# Fitting a minibinder to a VapC toxin

A lone glutamate stands out at this site, the only acidic residue on a largely hydrophobic surface of helices and loops. The target is a type II toxin-antitoxin system VapC family toxin from Cyanophyceae, and the binder is a 63-residue miniprotein. All the structures and binding effects described here are computed, not measured.

Target sequence: MFIPDTVILETEWVLRFAYKFTPEQICVALQKLFGLVNVHLSDANLIAQILQWYEAGLDFADAFHLAQAQNYTHLYTFDEKFVKRAKGLTNCEVKVP

Starting binder: MSLIEILDELAEEYPGEYSDFLNEIKEAFKNGDEDSPEFIAIGVLIIAFFRHYRALKELLEEQ

Folding the sequences together gives this model.
């Protein structure tokens, strides 16, 4: 069964917003789920990187954006918290336009 | 809502399509704590997955 990235994003949001789980609790739960034999992901290595950034404090959606953009020189955002938290994580510079 | 209730409803709605996945979930979590984050996470993910699947199916049928 293939799990779209959008379903993963919705799952994190519900667990954090409705159930008040911490990023650490959510990470452990998602890692266990993604280890199942019949679960397939878009890019398992990339999603593992996203979970590492998320556990380290990056917002989940920001971690996905950085993962998708990391091979480019820049990622532009108006979110100053994202700029600060992404600093030095990849060769892609996250900055305000 | 419990994971078993979710799996039973899905098995009735999608007989045979996802049986291997649903059985793997039942086996992996048969002795699990229903209040644990991993148990809740799989229930939330399954509900979100089939909600998106139903929405896509309805869109395709309207075209």
């Amino acid at each position: 069964m293939f799990i779209p990235d959008t379903v993963i994003l919705e799952t994190e949001w519900v667990l954090r917003f409705a159930y008040k789980f911490t990023p650490e609790q959510i990470c452990v739960a998602l890692q266990k789920l993604f280890g199942l034999v019949n679960v397939h992901l878009s890019d398992a290595n990339l999603i593992a990187q996203i979970l590492q950034w998320y556990e380290a404090g990056l917002d989940f959606a920001d971690a996905f954006h950085l993962a998708q953009a990391q091979n480019y020189t820049h990622l532009y955002t108006f979110d100053e918290k994202f700029v600060k938290r992404a600093k030095g994580l990849t060769n892609c510079e996250v900055k305000v336009p | 809502m419990s994971l078993i209730e979710i799996l039973d409803e899905l098995a009735e709605e999608y007989p045979g399509e996802y049986s291997d996945f649903l059985n793997e979930i039942k086996e992996a979590f048969k002795n699990g704590d229903e209040d644990s984050p991993e148990f809740i996470a799989i229930g939330v993910l399954i509900i979100a997955f089939f909600r998106h699947y139903r929405a896509l199916k309805e869109l395709l049928e309207e075209q």

The binder's helix 3 lies along the target's hydrophobic face, where its R51 forms a salt bridge with that glutamate, E10. Helix 2 meets the target's loop from L36 to V39. Mutations always refer to the binder, and each round builds on the best design so far, which I call the reference.

## Round 1: I42V/A48W

In helix 3, I42 rests against target L33, and A48 against target E10. The predicted change in binding is essentially nil, so the reference stays.

V42 only grazes L33, while W48 reaches target M1, P4 and V7. Binder V44 loses target L15 and Y19, so gains and losses may cancel.

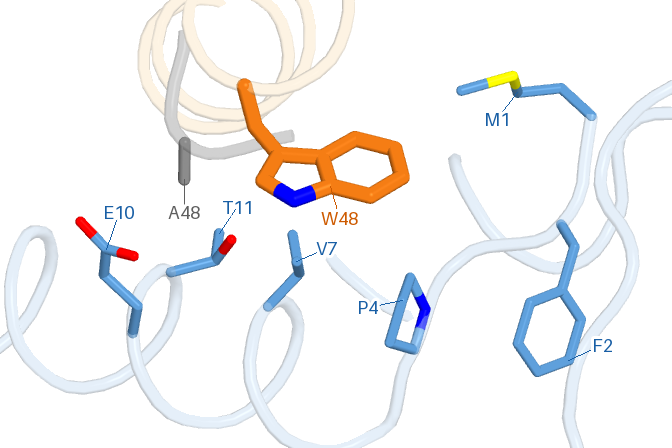
A48W near target M1, P4, V7 and E10, with the old side chain in gray, the new one in orange and target residues in blue. Each close-up shows one of several predicted models, with close polar atoms joined by dashes; only those that persist from model to model count as bonds in the text.

## Round 2: E24R/I40L

E24, in helix 2, lies along target L36, V37 and N38, hydrogen bonding to N38 and the loop's backbone. I40, in helix 3, touches target Y19 and F21. Grafting the pair onto the reference loosens its predicted grip, and both are dropped.

The variant has no reliable placement. Arginine cannot accept hydrogen bonds as a carboxylate does, which may matter, but I40L could share the blame.

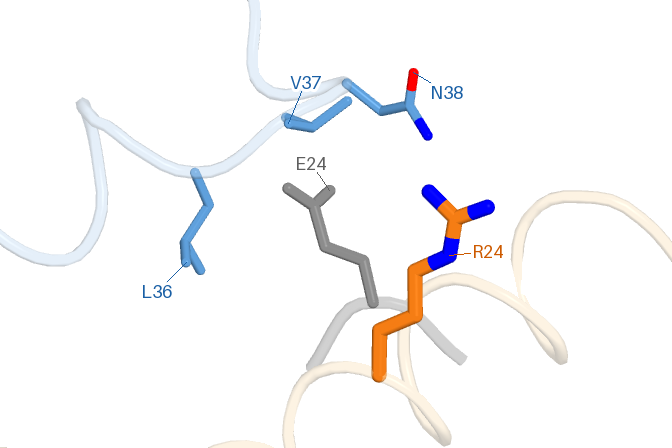
E24R beside target L36, V37 and N38.

## Round 3: I42T

Here the isoleucine against target L33 changes alone. In predicted binding, I42T makes the binder superior to the reference, and it carries forward.

Threonine keeps the beta branch but is smaller and more polar. It scarcely reaches L33, so the contacts don't explain the gain.

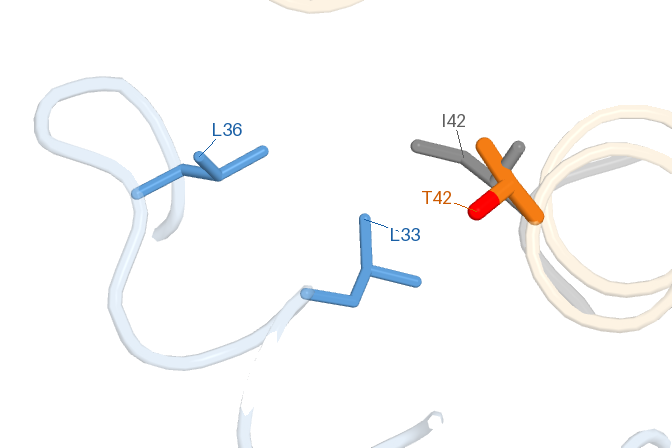
I42T near target L33 and L36.

## Round 4: F39Y/L45F

Both positions are in helix 3. F39 has no lasting target contact, while L45 sits against target I3, T11 and L33. Against the reference, the pair is predicted to give a better binder, and both are kept.

Y39 stays off the target. F45 touches target M1, I3, V7 and L33, and binder F49 picks up I3, although binder H52 loses a hydrogen bond to E10. The ring plausibly fills this hydrophobic patch better, but its contribution isn't separated from that of Y39.

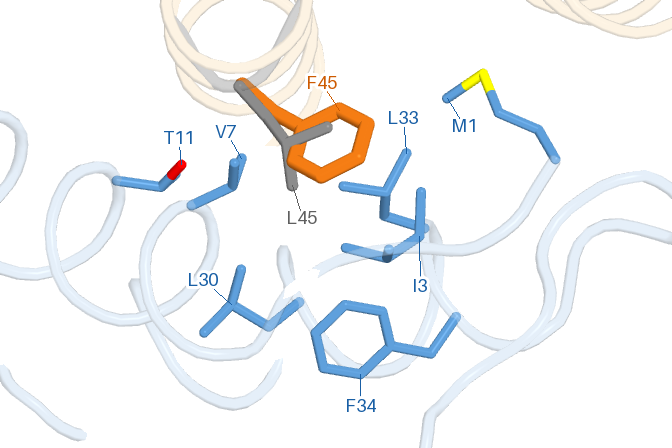
L45F among target M1, I3, V7, T11 and L33.

## Round 5: E24D/P37G/E38K

E24 holds the target's V37–N38 backbone. Early in helix 3, P37 touches target F21 and Q25, and E38 touches target A29. Following these mutations, the target is expected to be bound far more weakly, and the reference stands.

No convincing complex emerges. Aspartate shortens the reach to the loop, glycine loosens the helix, and lysine puts a positive charge near target K32. Any of these could be responsible.

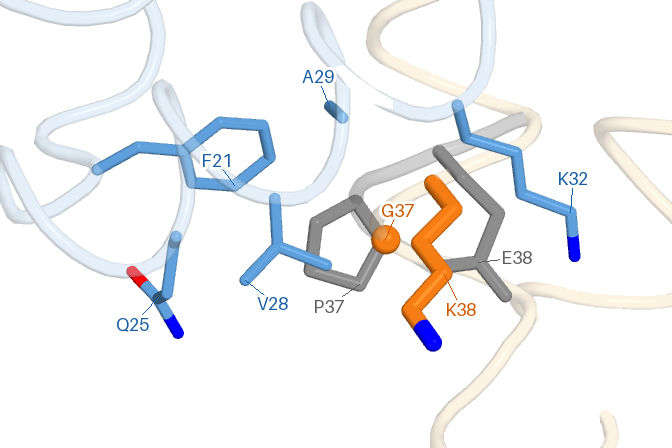
E38K and P37G near target F21, Q25, A29 and K32.

## Round 6: E24A/A41T/R51Q

Besides E24 at the target loop, this changes A41, which contacts target L15, and R51, the partner of target E10. The computed effect is a large decrease in binding, and nothing is kept.

The binder's position becomes uncertain. Removing the loop hydrogen bonds and the salt bridge together is probably costly, and threonine may crowd L15.

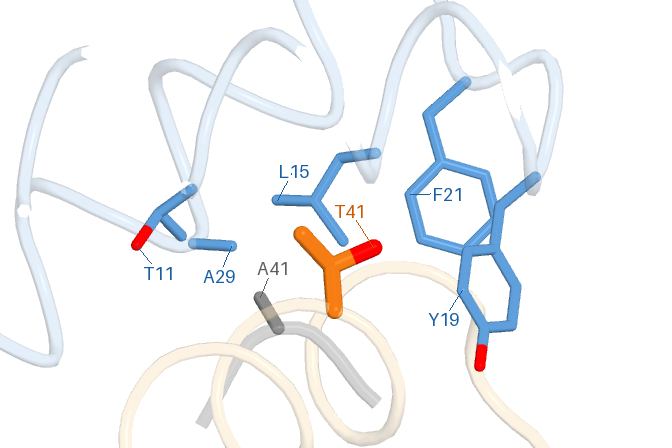
A41T, with the variant laid onto the earlier design's pose, near target T11, L15, Y19 and F21.

## Round 7: Y18A/K30G/V44T

Y18, in a loop, touches target M1, while K30, in another, makes no steady contact. V44, in helix 3, meets target T11, V14, L15 and Y19. Adding these mutations improves the predicted grip, giving a new reference.

A18 still touches M1, G30 stays clear, and T44 keeps its predecessor's partners except Y19. Binder F21 gains target I3 and binder F29 gains target L33, while other contacts go, including a backbone hydrogen bond from binder D20 to target N38. The binder may settle slightly differently, but no single mutation can be credited.

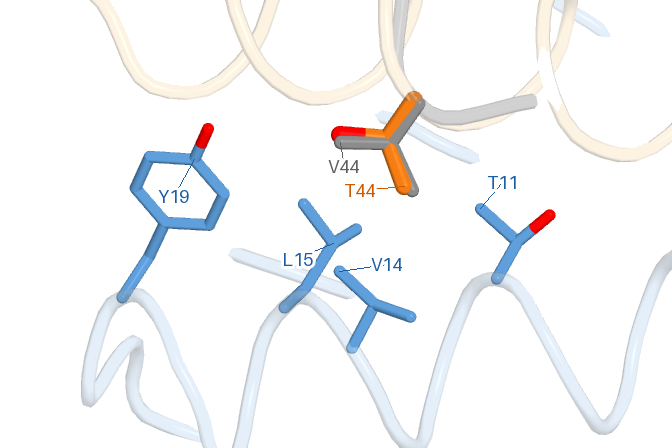
V44T against target T11, V14, L15 and Y19.

## Round 8: P37V/A41R/F45W

Along helix 3, P37 meets target F21 and Q25, A41 meets L15, and F45 meets I3, V7 and L33. As a binder, this variant is predicted to be far inferior to the reference, and it is discarded.

The model cannot place it with confidence. I suspect crowding, since arginine and tryptophan both add bulk on the contact face, and arginine brings a charge to a greasy spot.

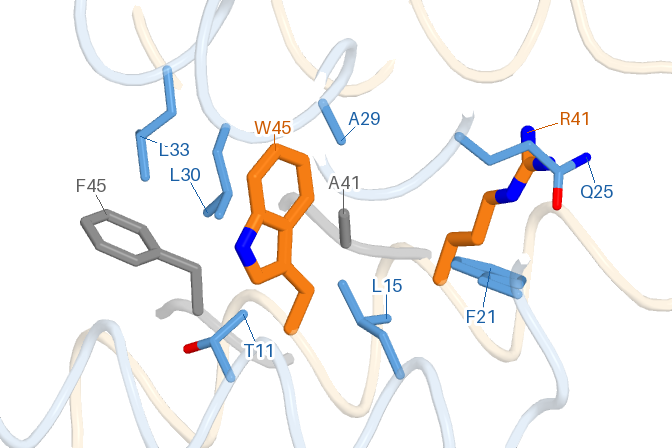
F45W and A41R near target T11, L15, A29 and L33.

## Round 9: F29D/F49Q/Y53L

F29, in helix 2, leans on target K32 and L33. In helix 3, F49 covers target M1, I3 and P4, and Y53 touches M1. Compared with the reference, the result is predicted to be a much poorer binder and is not kept.

There is no trustworthy pose to inspect. Stripping aromatic rings from both ends of the interface probably costs too much hydrophobic packing.

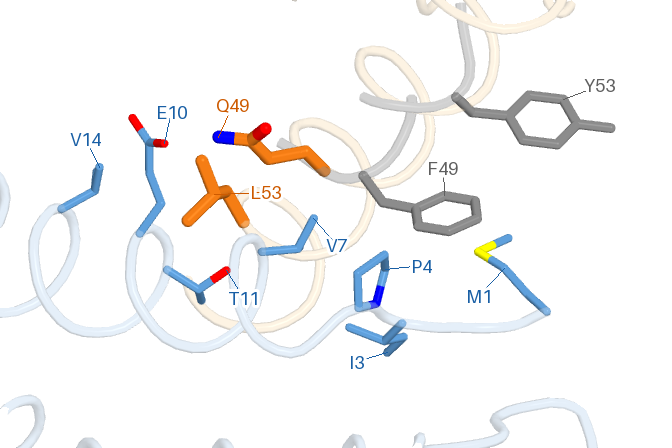
F49Q and Y53L near target M1, I3, P4 and V7.

## Round 10: F49Q

Now F49, over target M1, I3 and P4, changes by itself. After F49Q, the target is expected to be bound less well, so phenylalanine stays.

Q49 keeps I3 and hydrogen bonds to the backbone of target F2, while binder F50 picks up M1. In this background, the new bond apparently doesn't repay the lost packing. The milder loss suggests that F29D or Y53L contributed in round 9.

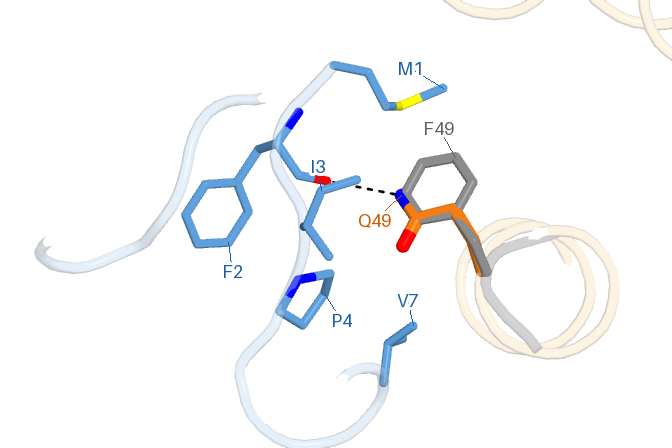
F49Q beside target M1, F2, I3 and P4.

## Round 11: E38D

In the current reference, E38 lies against target A29 and K32 and forms a salt bridge with the lysine. The predicted effect of E38D is a steep drop in binding, and it is rejected.

No dependable pose remains. The charge is unchanged, so the likelier causes are aspartate's shorter reach and its weaker preference for helices.

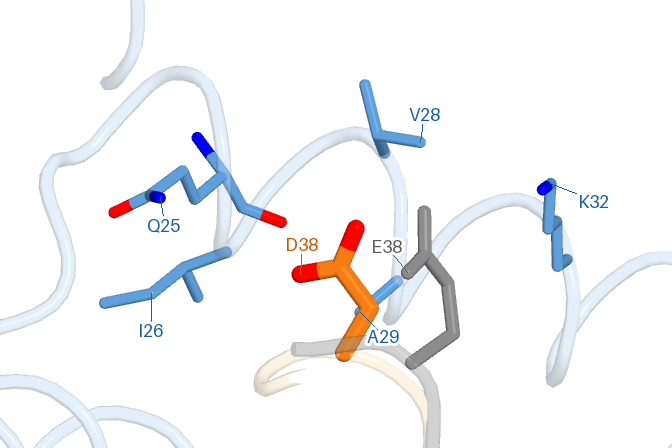
E38D, with the variant laid onto the earlier design's pose, near target Q25, A29 and K32.

## Round 12: F29M

F29 is the helix 2 ring against target K32 and L33. Putting methionine into the reference here greatly loosens its modelled grip, and F29 is retained.

M29 makes no persistent target contact, and binder F21 loses target I3. Hydrophobicity alone seems insufficient, perhaps because a flexible chain cannot replace a broad, rigid ring.

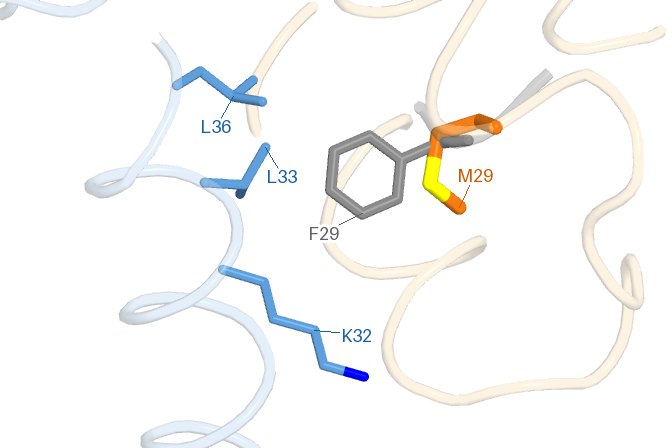
F29M near target K32, L33 and L36.

## Round 13: D20T

D20, in helix 2, only brushes target N38. For binding, D20T is predicted to leave the design far inferior to the reference, so it is dropped.

The complex is no longer well defined, which so faint a contact doesn't explain. Aspartate may help stabilize the start of the helix, but that is conjecture.

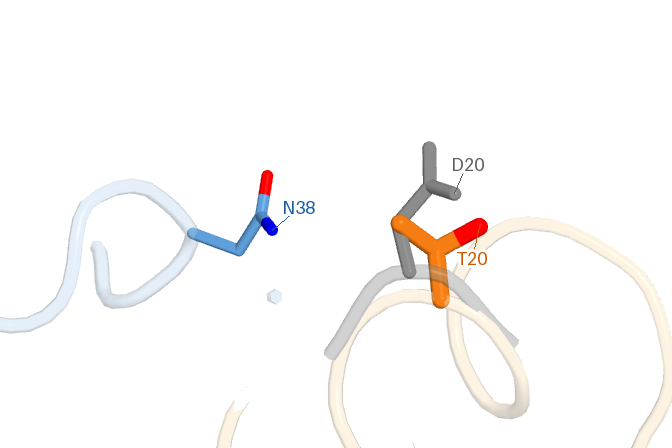
D20T beside target N38.

## Round 14: T42I

T42 now rests on target L33, and this mutation restores the original isoleucine. Against the reference, predicted binding is about unchanged, and threonine stays.

I42 also contacts L33. Binder A28 gains a backbone hydrogen bond to target K32, amid other small gains and losses. Threonine's advantage in round 3 seems to depend on its surroundings.

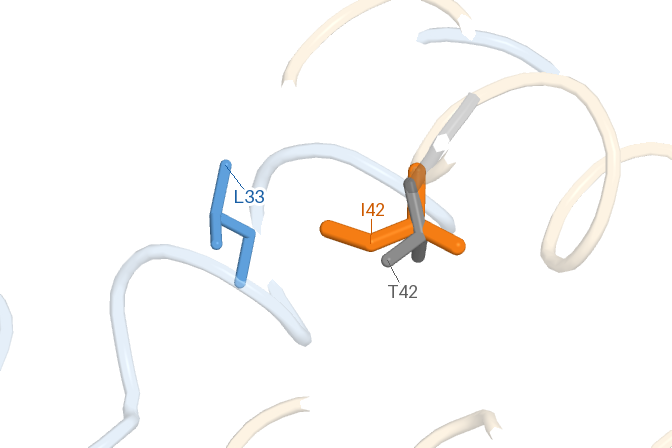
T42I against target L33.

## Round 15: F21Y

The binder's F21, in helix 2, sits among target M1, I3, N38 and V39. Following F21Y, the target is expected to be bound much worse, and the mutation is discarded.

The variant finds no credible docked position. Only a hydroxyl is added, so the ring's tip probably lacks either room or a hydrogen-bond partner.

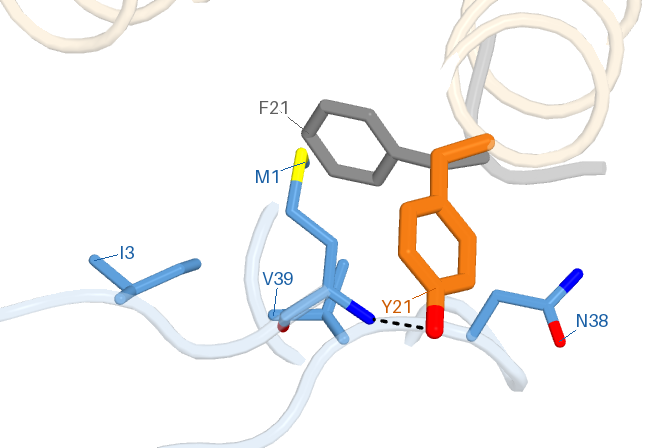
F21Y among target M1, I3, N38 and V39.

## Round 16: K26R/E38M

K26, in helix 2, has no stable target contact, while E38 touches target A29 and pairs with K32. The computed change is an increase in binding, and both mutations enter the reference.

R26 stays off the target. M38 gives up the salt bridge but keeps A29 and K32 and adds L33, while binder I25 and F29 gain target L36. Together with E38D, this suggests that length and packing matter more than negative charge here, though K26R may contribute.

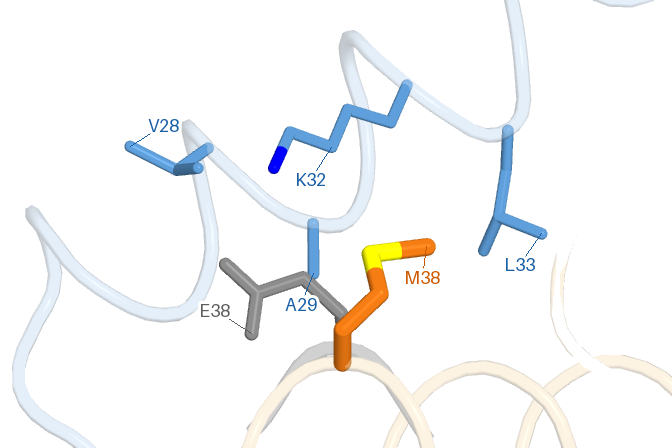
E38M near target V28, A29, K32 and L33.

## Round 17: F49Q

F49 still covers target M1, I3 and P4. Grafting F49Q onto this reference leaves its predicted grip about the same, and the reference stands.

Q49 again bonds to the backbone of target F2 and touches I3, and binder F50 again reaches M1. Unlike in round 10, the glutamine also keeps M1, which may explain why it is tolerated.

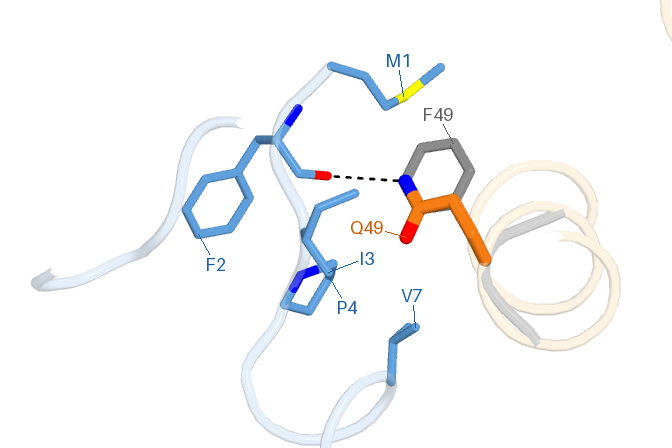
F49Q with target M1, F2, I3 and P4.

## What this target wants

The best design comes from round 16 and carries Y18A/K26R/K30G/E38M/F39Y/I42T/V44T/L45F. It is predicted to bind far better than the starting design, with a confidently modelled interface.

Final binder: MSLIEILDELAEEYPGEASDFLNEIREAFGNGDEDSPMYIATGTFIIAFFRHYRALKELLEEQ

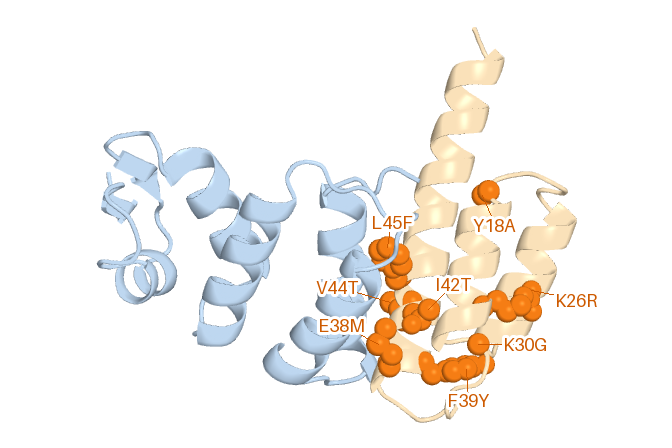
The final complex, with the target in pale blue, the binder in pale orange and side chains that differ from the start as orange spheres.

The predictions favor hydrophobic packing from both helices. The clearest preferences are phenylalanine at binder position 21, against target M1, N38 and V39, and at 29, against target K32, L33 and L36. Phenylalanine at 45 and a long side chain such as methionine at 38 also appear to suit the surface around target L33, though each arrived with another mutation. Phenylalanine is the safer choice at 49, where glutamine is tolerated only in one background. Position 42 accepts threonine or isoleucine, and threonine fits at 44.

The favored designs also keep binder D20, the E24 hydrogen bonds to the target loop, the R51 salt bridge to target E10, and compact P37 and A41. Of these, only D20 is tested alone. The predictions argue most directly against threonine at 20, tyrosine at 21, methionine at 29 and aspartate at 38, and more tentatively against extra bulk at 41 and 45. Even conservative substitutions can be costly on this surface.